A threonine on a helix of the bacterial SsrA-binding protein is the landmark of this site: the framework, CDR2 and CDR3 of the starting nanobody all meet it. Every structure here is computed, and every statement about binding comes from a prediction of the interface, not a measurement.

Target sequence: MTAERKGSGEKLIATNSAARANYFIEEVVEAGMVLMGTEIKSLRQQAPNLRDAYVEISRTSASTEAWLLNAHIAPYSHGNIWNHDPLRKRKLLLHRHQIEKILGAVTQKGITVIPLRMYFKSGRAKVELGLGKGKKKYDKRQELKKKSAEREMDVAKKKER

Starting nanobody: QVQLQESGGGLVQAGGSLRLSCAASGRTFGLNVMGWFRQAPGTEREFVAAILWRSGVTYYADSVKGRFTISIDKAKNTVYLQMNSLKPEDTAVYYCAAKRLGLGLDSYKYWGQGTQVTVSS

The two are predicted to dock like this:
């Protein structure tokens, strides 16, 4: 192990290569995360799957909050029945003005908020969020036709049972 | 697929009010954001207001903030736009739009055919 600099030790947990392949990233925002102990331990051993992860904005009585959904953190290998749900929602730790910026981008523009990478920084897990636009919009009609055909075949298959 | 049907447009005098409705039907699970856009002749379509389906969080264009209110009735899969203190500048075709969750489906994909709002002076 090579020590770089005191207090700046970023240790990469995972990157989301699909994000940069599918989106033009216009801006990045670093967020903290509220994690369970078993999730922290799992992240030290095994990379999470961020491919399908996204951000959702919600409101409580006191504040507007941002949440990371569909980030798969594998169960901790030495966890008991108190292990985490791999796909549970995780609250993102962001300043209010950052959440408002994200909300504006998502609602006014075709902007998506995508996790780009996750890392440890000063002993805490962080996620870098990208604000970006999709690259290949013209194939959506063809994708829907394929999904519709697949669903029709699934329905026919069930009826034969 | 999701079908969106607007209603409630019409002719109204300046200072008046209208309530637009947008009923969503078909495969409505997984909707993330519903919004209103408008387009006047010779201009580009512009954002008016949006509401996040699950959380109810709203966002408004500066030009309508304080005058327009977006709301949702989840039981009816319907989004409303209450437009108060209408101005001639609000004259446009108003479109309902929806976004679904998931990578590659995050832009406003579903659009209604529009409803005309005309504000006379």
């Amino acid at each position: 192990m090579t020590a770089e600099r005191k207090g700046s030790g970023e240790k990469l947990i995972a990157t989301n290569s699909a994000a940069r392949a599918n989106y033009f990233i216009e801006e990045v925002v670093e967020a903290g995360m509220v994690l369970m102990g078993t999730e922290i331990k799992s992240l030290r051993q095994q990379a999470p799957n961020l491919r399908d992860a996204y951000v959702e904005i919600s409101r409580t009585s006191a504040s507007t909050e941002a949440w990371l959904l569909n980030a798969h953190i594998a169960p901790y290998s030495h966890g008991n029945i108190w292990n985490h749900d791999p796909l549970r929602k995780r609250k993102l730790l962001l300043h209010r003005h950052q959440i408002e910026k994200i909300l504006g981008a998502v609602t006014q523009k075709g902007i998506t908020v995508i996790p780009l990478r996750m890392y440890f920084k000063s002993g805490r897990a962080k996620v870098e969020l990208g604000l970006g636009k999709g690259k290949k919009k013209y194939d959506k009609r063809q994708e829907l036709k394929k999904k519709s055909a697949e669903r029709e075949m699934d329905v026919a298959k069930k009826k034969e049972r | 697929q999701v079908q969106l049907q607007e209603s409630g447009g019409g002719l109204v005098q300046a200072g008046g009010s209208l309530r637009l409705s947008c009923a969503a039907s078909g495969r409505t699970f997984g909707l993330n954001v519903m919004g209103w856009f408008r387009q006047a002749p010779g201009t580009e379509r512009e954002f008016v207001a949006a509401i996040l389906w699950r959380s109810g969080v709203t966002y408004y264009a500066d030009s309508v903030k304080g005058r327009f209110t977006i709301s949702i009735d989840k039981a009816k899969n319907t989004v409303y736009l209450q437009m108060n203190s209408l101005k001639p500048e609000d004259t446009a075709v108003y479109y309902c739009a929806a976004k679904r969750l998931g990578l590659g489906l995050d832009s406003y994909k579903y659009w209604g055919q529009g409803t005309q709002v005309t504000v006379s002076s």

Numbering runs sequentially along each chain, with no antibody scheme, so that threonine is target Thr107. Each trial makes replacements in the working design, the best binder so far, and is compared with it.

## Trial 1: V33I and Y110F

The binder is changed by V33I and Y110F. What follows for predicted binding is a large impairment. In CDR1, Val33 only grazes target Val106 and Thr107, while Tyr110 in CDR3 has no lasting contact. The variant cannot be placed reliably on the target. These sparse contacts do not explain the loss, and neither replacement can be singled out.

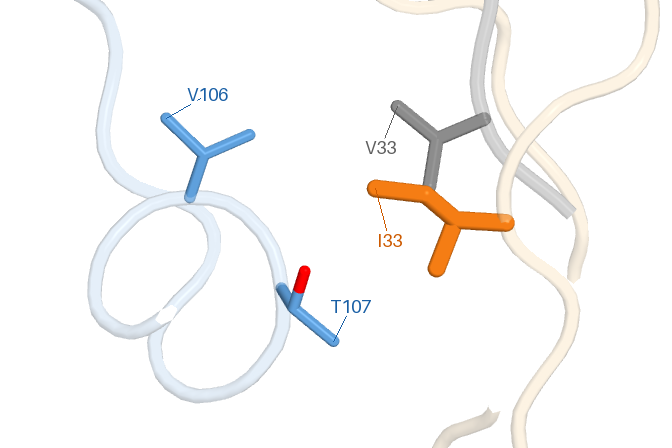
V33I beside target Val106 and Thr107, with the old side chain gray, the new one orange and target residues blue. The close-ups each come from a single predicted structure, whose polar contacts are dashed; only those that persist from model to model count as bonds in the text.

## Trial 2: Y108H

It would seem that Y108H leaves predicted affinity much lower. Tyr108 in CDR3 rests against target Thr107 and hydrogen-bonds to its backbone. With histidine, no dependable binding arrangement emerges. The smaller ring may fail to reproduce that fit.

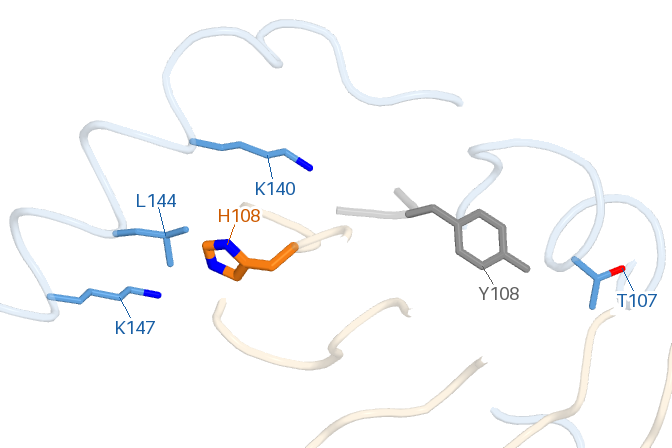
Y108H with target Thr107, Lys140, Leu144 and Lys147.

## Trial 3: S55V and Y110W

So here's the result for S55V with Y110W: the variant is predicted to bind worse. Ser55 in CDR2 hydrogen-bonds to the backbone of target Ile57 and lies against Ser58. Valine has no hydroxyl for that bond, and tryptophan adds bulk at binder position 110. Either could contribute, and the variant's placement is uncertain.

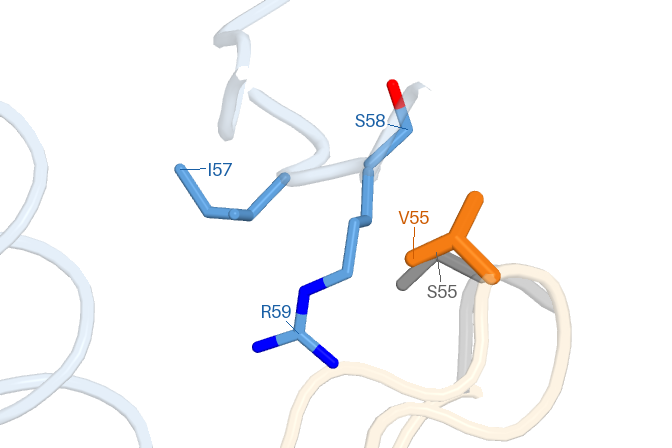
S55V with target Ile57, Ser58 and Arg59.

## Trial 4: V57Q

The replacement is V57Q, and what follows is impaired binding in the model. Val57 in CDR2 nestles between the target strand from Ile57 to Arg59 and the target's helical Leu103. Glutamine gives no trustworthy pose, perhaps because a long polar side chain suits this space poorly.

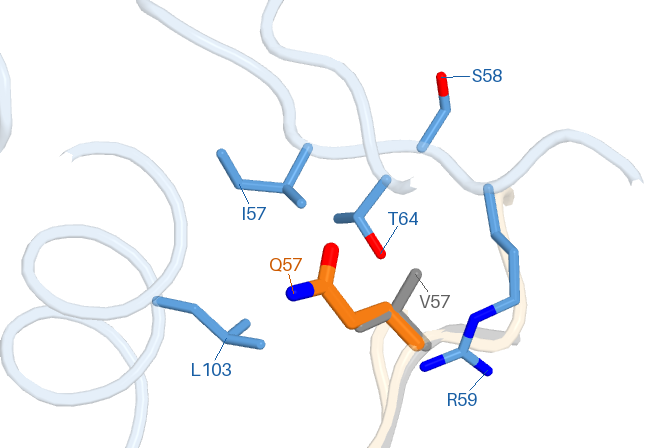
V57Q among target Ile57, Ser58, Arg59, Thr64 and Leu103.

## Trial 5: R54H

R54H appears to leave computed affinity lower. Arg54 in CDR2 forms a salt bridge with target Glu56. Histidine is shorter and mostly uncharged at neutral pH, so it probably gives up that pairing, though the new complex is too uncertain to show this.

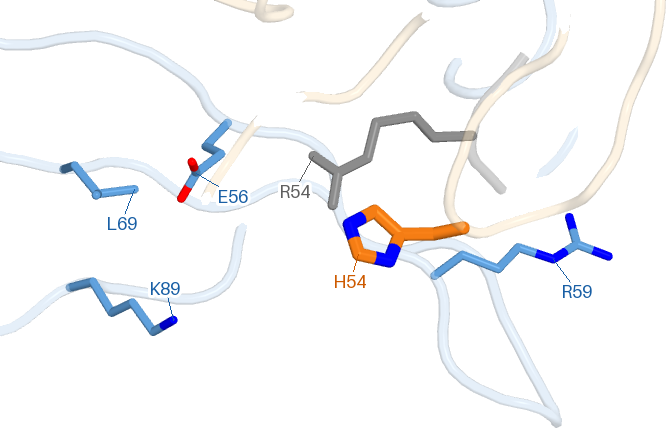
R54H with target Glu56, Arg59, Leu69 and Lys89.

## Trial 6: L52M and L101F

Here is how the variant with L52M and L101F fares: it is expected to bind worse. Leu52 in CDR2 covers the hydrophobic target pair Ile57 and Leu103, and Leu101 in CDR3 leans on target Tyr54. The new side chains remain nonpolar, yet no clear pose results. Shape may matter at one or both positions.

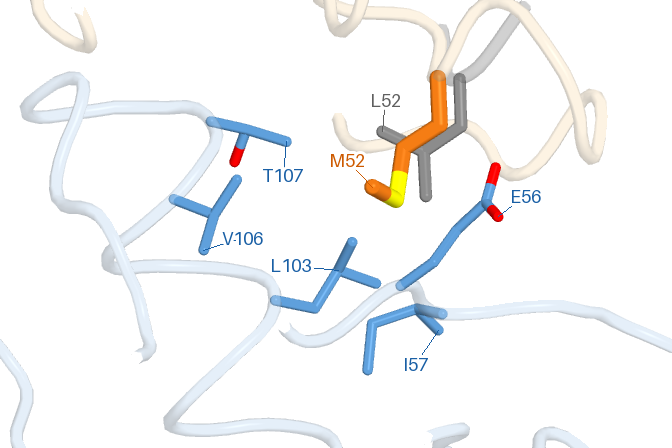
L52M with target Glu56, Ile57, Leu103, Val106 and Thr107.

## Trial 7: V33T and S55Q

The binder takes V33T and S55Q, and modelled binding falls sharply. Threonine puts a hydroxyl where Val33 brushes the target helix. Glutamine may be too long to repeat Ser55's bond to the backbone of target Ile57. The new contacts are unresolved, and as in trial 3, position 55 does not change alone.

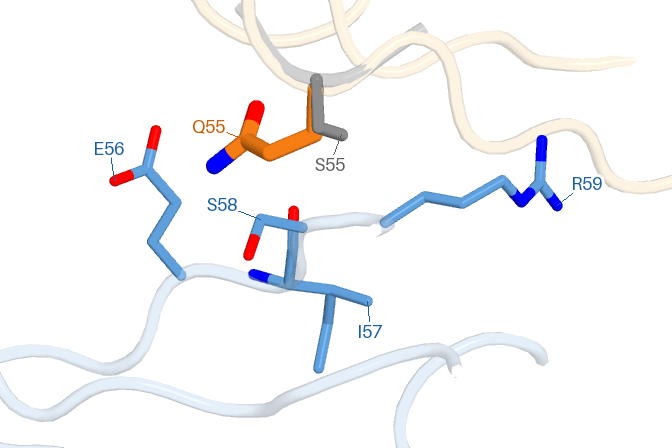
S55Q with target Glu56, Ile57, Ser58 and Arg59.

## Trial 8: L103I

It would seem that L103I lowers predicted affinity. The binder's Leu103, in CDR3, lies against target Tyr23, whereas the isoleucine variant has no well-defined placement. Moving the branch next to the backbone may disturb that packing or the loop's shape. The starting nanobody remains the working design.

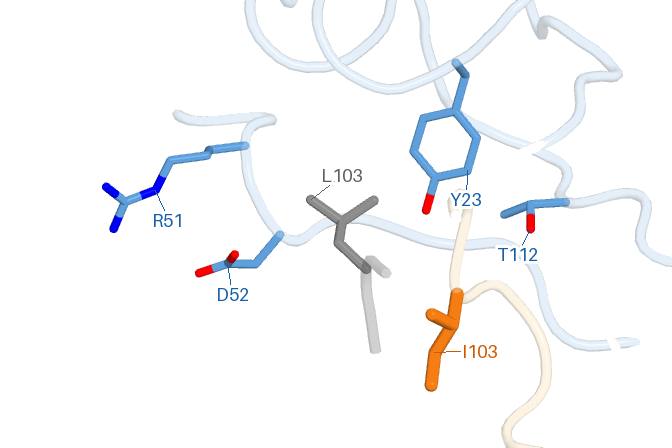
L103I with target Tyr23, Arg51, Asp52 and Thr112.

## Trial 9: G104S

So here's the result for G104S: it is predicted to bind better. The binder's Gly104 skims target Tyr23, and serine adds only a faint touch on target Gly134. The clearer gains lie elsewhere. Binder Arg54 now hydrogen-bonds to target Tyr54, and binder Lys99 settles against target Gly110 and bonds to its backbone. Serine is less flexible than glycine and may favor a better-fitting CDR3 conformation. G104S is carried forward.

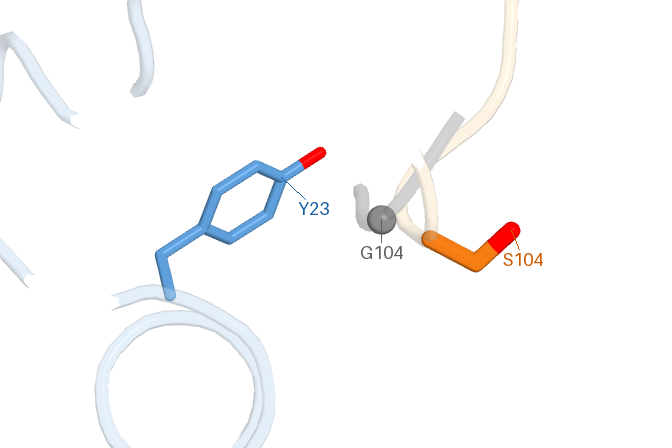
G104S beside target Tyr23.

## Trial 10: G102L and L103G

The binder is changed by G102L and L103G, with no net effect on computed binding. In the working design, both CDR3 positions hydrogen-bond to target Tyr23 through their backbones. Afterward, Leu102 holds no persistent contact and Gly103 just reaches target Thr112. The contacts do not explain why losing these bonds is tolerated. The pair is not kept.

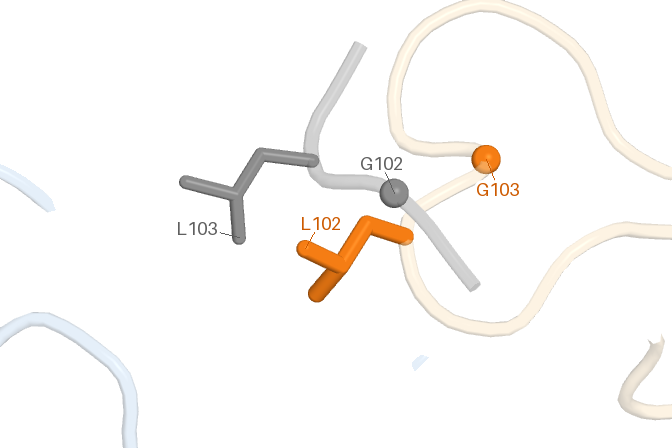
G102L and L103G, with no target residue near enough to draw.

## Trial 11: R54K and G56R

Together, R54K and G56R appear to leave modelled affinity far lower. Arg54 both pairs with target Glu56 and hydrogen-bonds to target Tyr54, while its CDR2 neighbor Gly56 makes no regular contact. The variant finds no convincing pose. Lysine keeps the charge but lacks arginine's forked hydrogen-bonding group, and replacing glycine may strain the loop. Their shares cannot be separated.

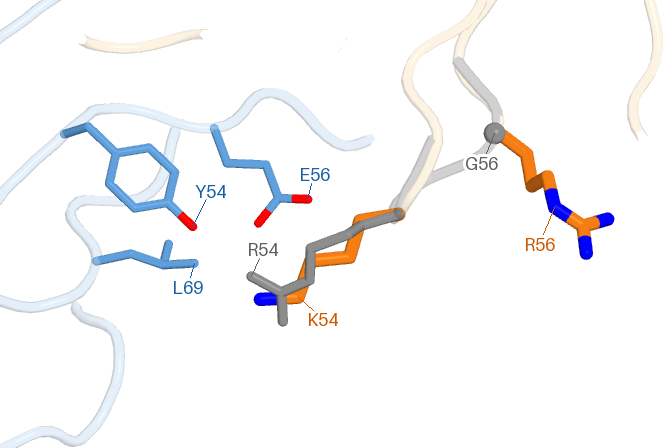
R54K and G56R with target Tyr54, Glu56 and Leu69.

## Trial 12: L103G

Here is how L103G fares alone: it is expected to bind much worse. Binder Leu103 bonds through its backbone to target Tyr23, and with glycine the complex becomes uncertain, possibly because the loop loosens. The same replacement is tolerated alongside G102L in trial 10, which suggests that a neighboring leucine can compensate.

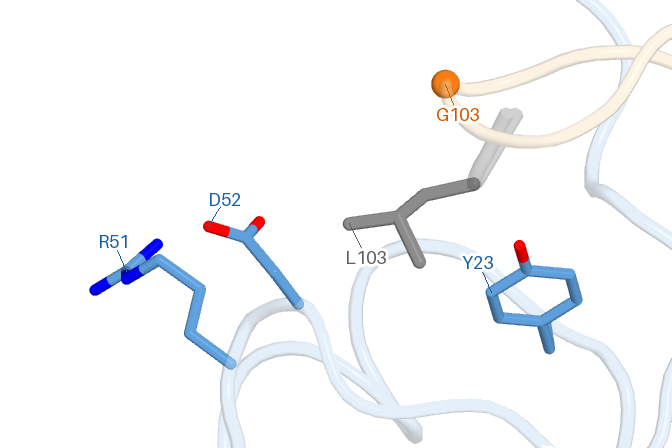
L103G with target Tyr23, Arg51 and Asp52.

## Trial 13: L101I and Y108E

The binder is changed by L101I and Y108E. What follows for predicted binding is enhancement. Ile101 keeps leucine's contact with target Tyr54. Glu108 gives up tyrosine's hydrogen bond to target Thr107 and its packing across Thr107, Lys109 and Gly110, and only brushes target Lys137.

The pose shifts. Binder Arg54 gains packing against target Leu69, and binder Ser55 a hydrogen bond to target Glu56. The bonds from binder Arg54, Lys99 and Leu103 to target Tyr54, Gly110 and Tyr23, respectively, are lost. The benefit may come from this reseating, and neither replacement can be credited alone. Tyrosine at 108 is evidently dispensable here, despite trial 2. Both replacements join the working design.

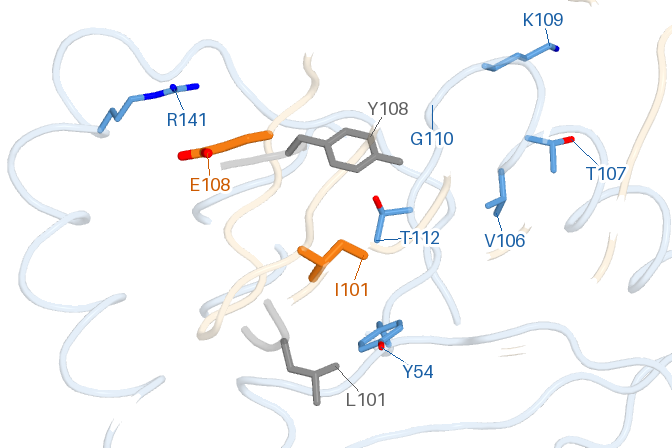
L101I and Y108E with target residues including Tyr54, Thr107, Lys109 and Gly110.

## Trial 14: G102L

It would seem that G102L leaves computed affinity far lower. Neither glycine nor leucine at this position engages the target consistently. Binder Lys99 regains its bond to the backbone of target Gly110, while binder Ser55 loses its bond to target Glu56. The cost therefore looks indirect. It probably depends on context too, since Leu102 is tolerated beside Gly103 in trial 10.

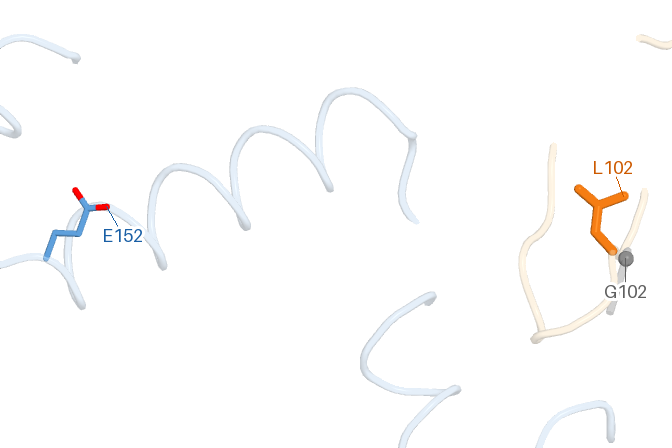
G102L with target Glu152.

## Trial 15: I101L and G102L

So here's the result for I101L with G102L: it is predicted to bind much worse. Before the change, Ile101 rests on target Tyr54 and Gly102 has no stable partner; afterward, the binder cannot be positioned with confidence. Restoring leucine at 101 does not rescue G102L, and the pair does not reveal what I101L would do alone.

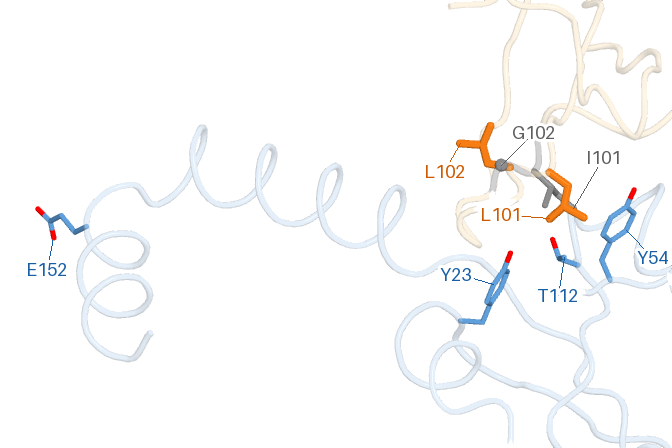
I101L and G102L with target Tyr23, Tyr54, Thr112 and Glu152.

## The final design

The best design carries L101I, G104S and Y108E. It is predicted to bind far better than the start, with moderate confidence in the modelled interface.

Final sequence: QVQLQESGGGLVQAGGSLRLSCAASGRTFGLNVMGWFRQAPGTEREFVAAILWRSGVTYYADSVKGRFTISIDKAKNTVYLQMNSLKPEDTAVYYCAAKRIGLSLDSEKYWGQGTQVTVSS

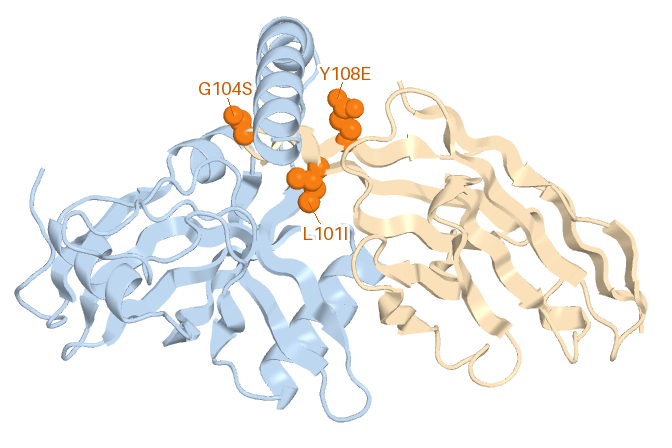
The whole final complex, with the target pale blue, the binder pale orange and the side chains from L101I, G104S and Y108E as orange spheres.

## What the target wants

The predictions favor keeping the CDR2 face intact. Binder Leu52 and Val57 supply branched hydrophobic side chains between the target strand and target Leu103. Small, polar Ser55 bonds to target Glu56 and the Ile57 backbone. Binder Asn32 also bonds to Glu56, while Arg54 ends up lying against target Glu56 and Leu69. Binder Phe47, Ala50 and Tyr59 surround target Thr107, with Tyr59 bonding to target Gln108.

In CDR3, the predictions favor an aliphatic residue at 101 against target Tyr54, best as isoleucine paired with Glu108, and serine at 104. In the final pose, Ser104 bonds through its backbone to target Asn22 and Asp52. Binder Lys99 bonds to target Ile111 and Thr112, and binder Leu105 and Ser107 engage target Tyr23.

They disfavor histidine at binder position 54 or 108, glutamine at 57, isoleucine at 103, and either G102L or L103G without the other. CDR3 replacements are best judged with their neighbors and across the whole interface, since their modelled effects can appear far from the side chain that changes.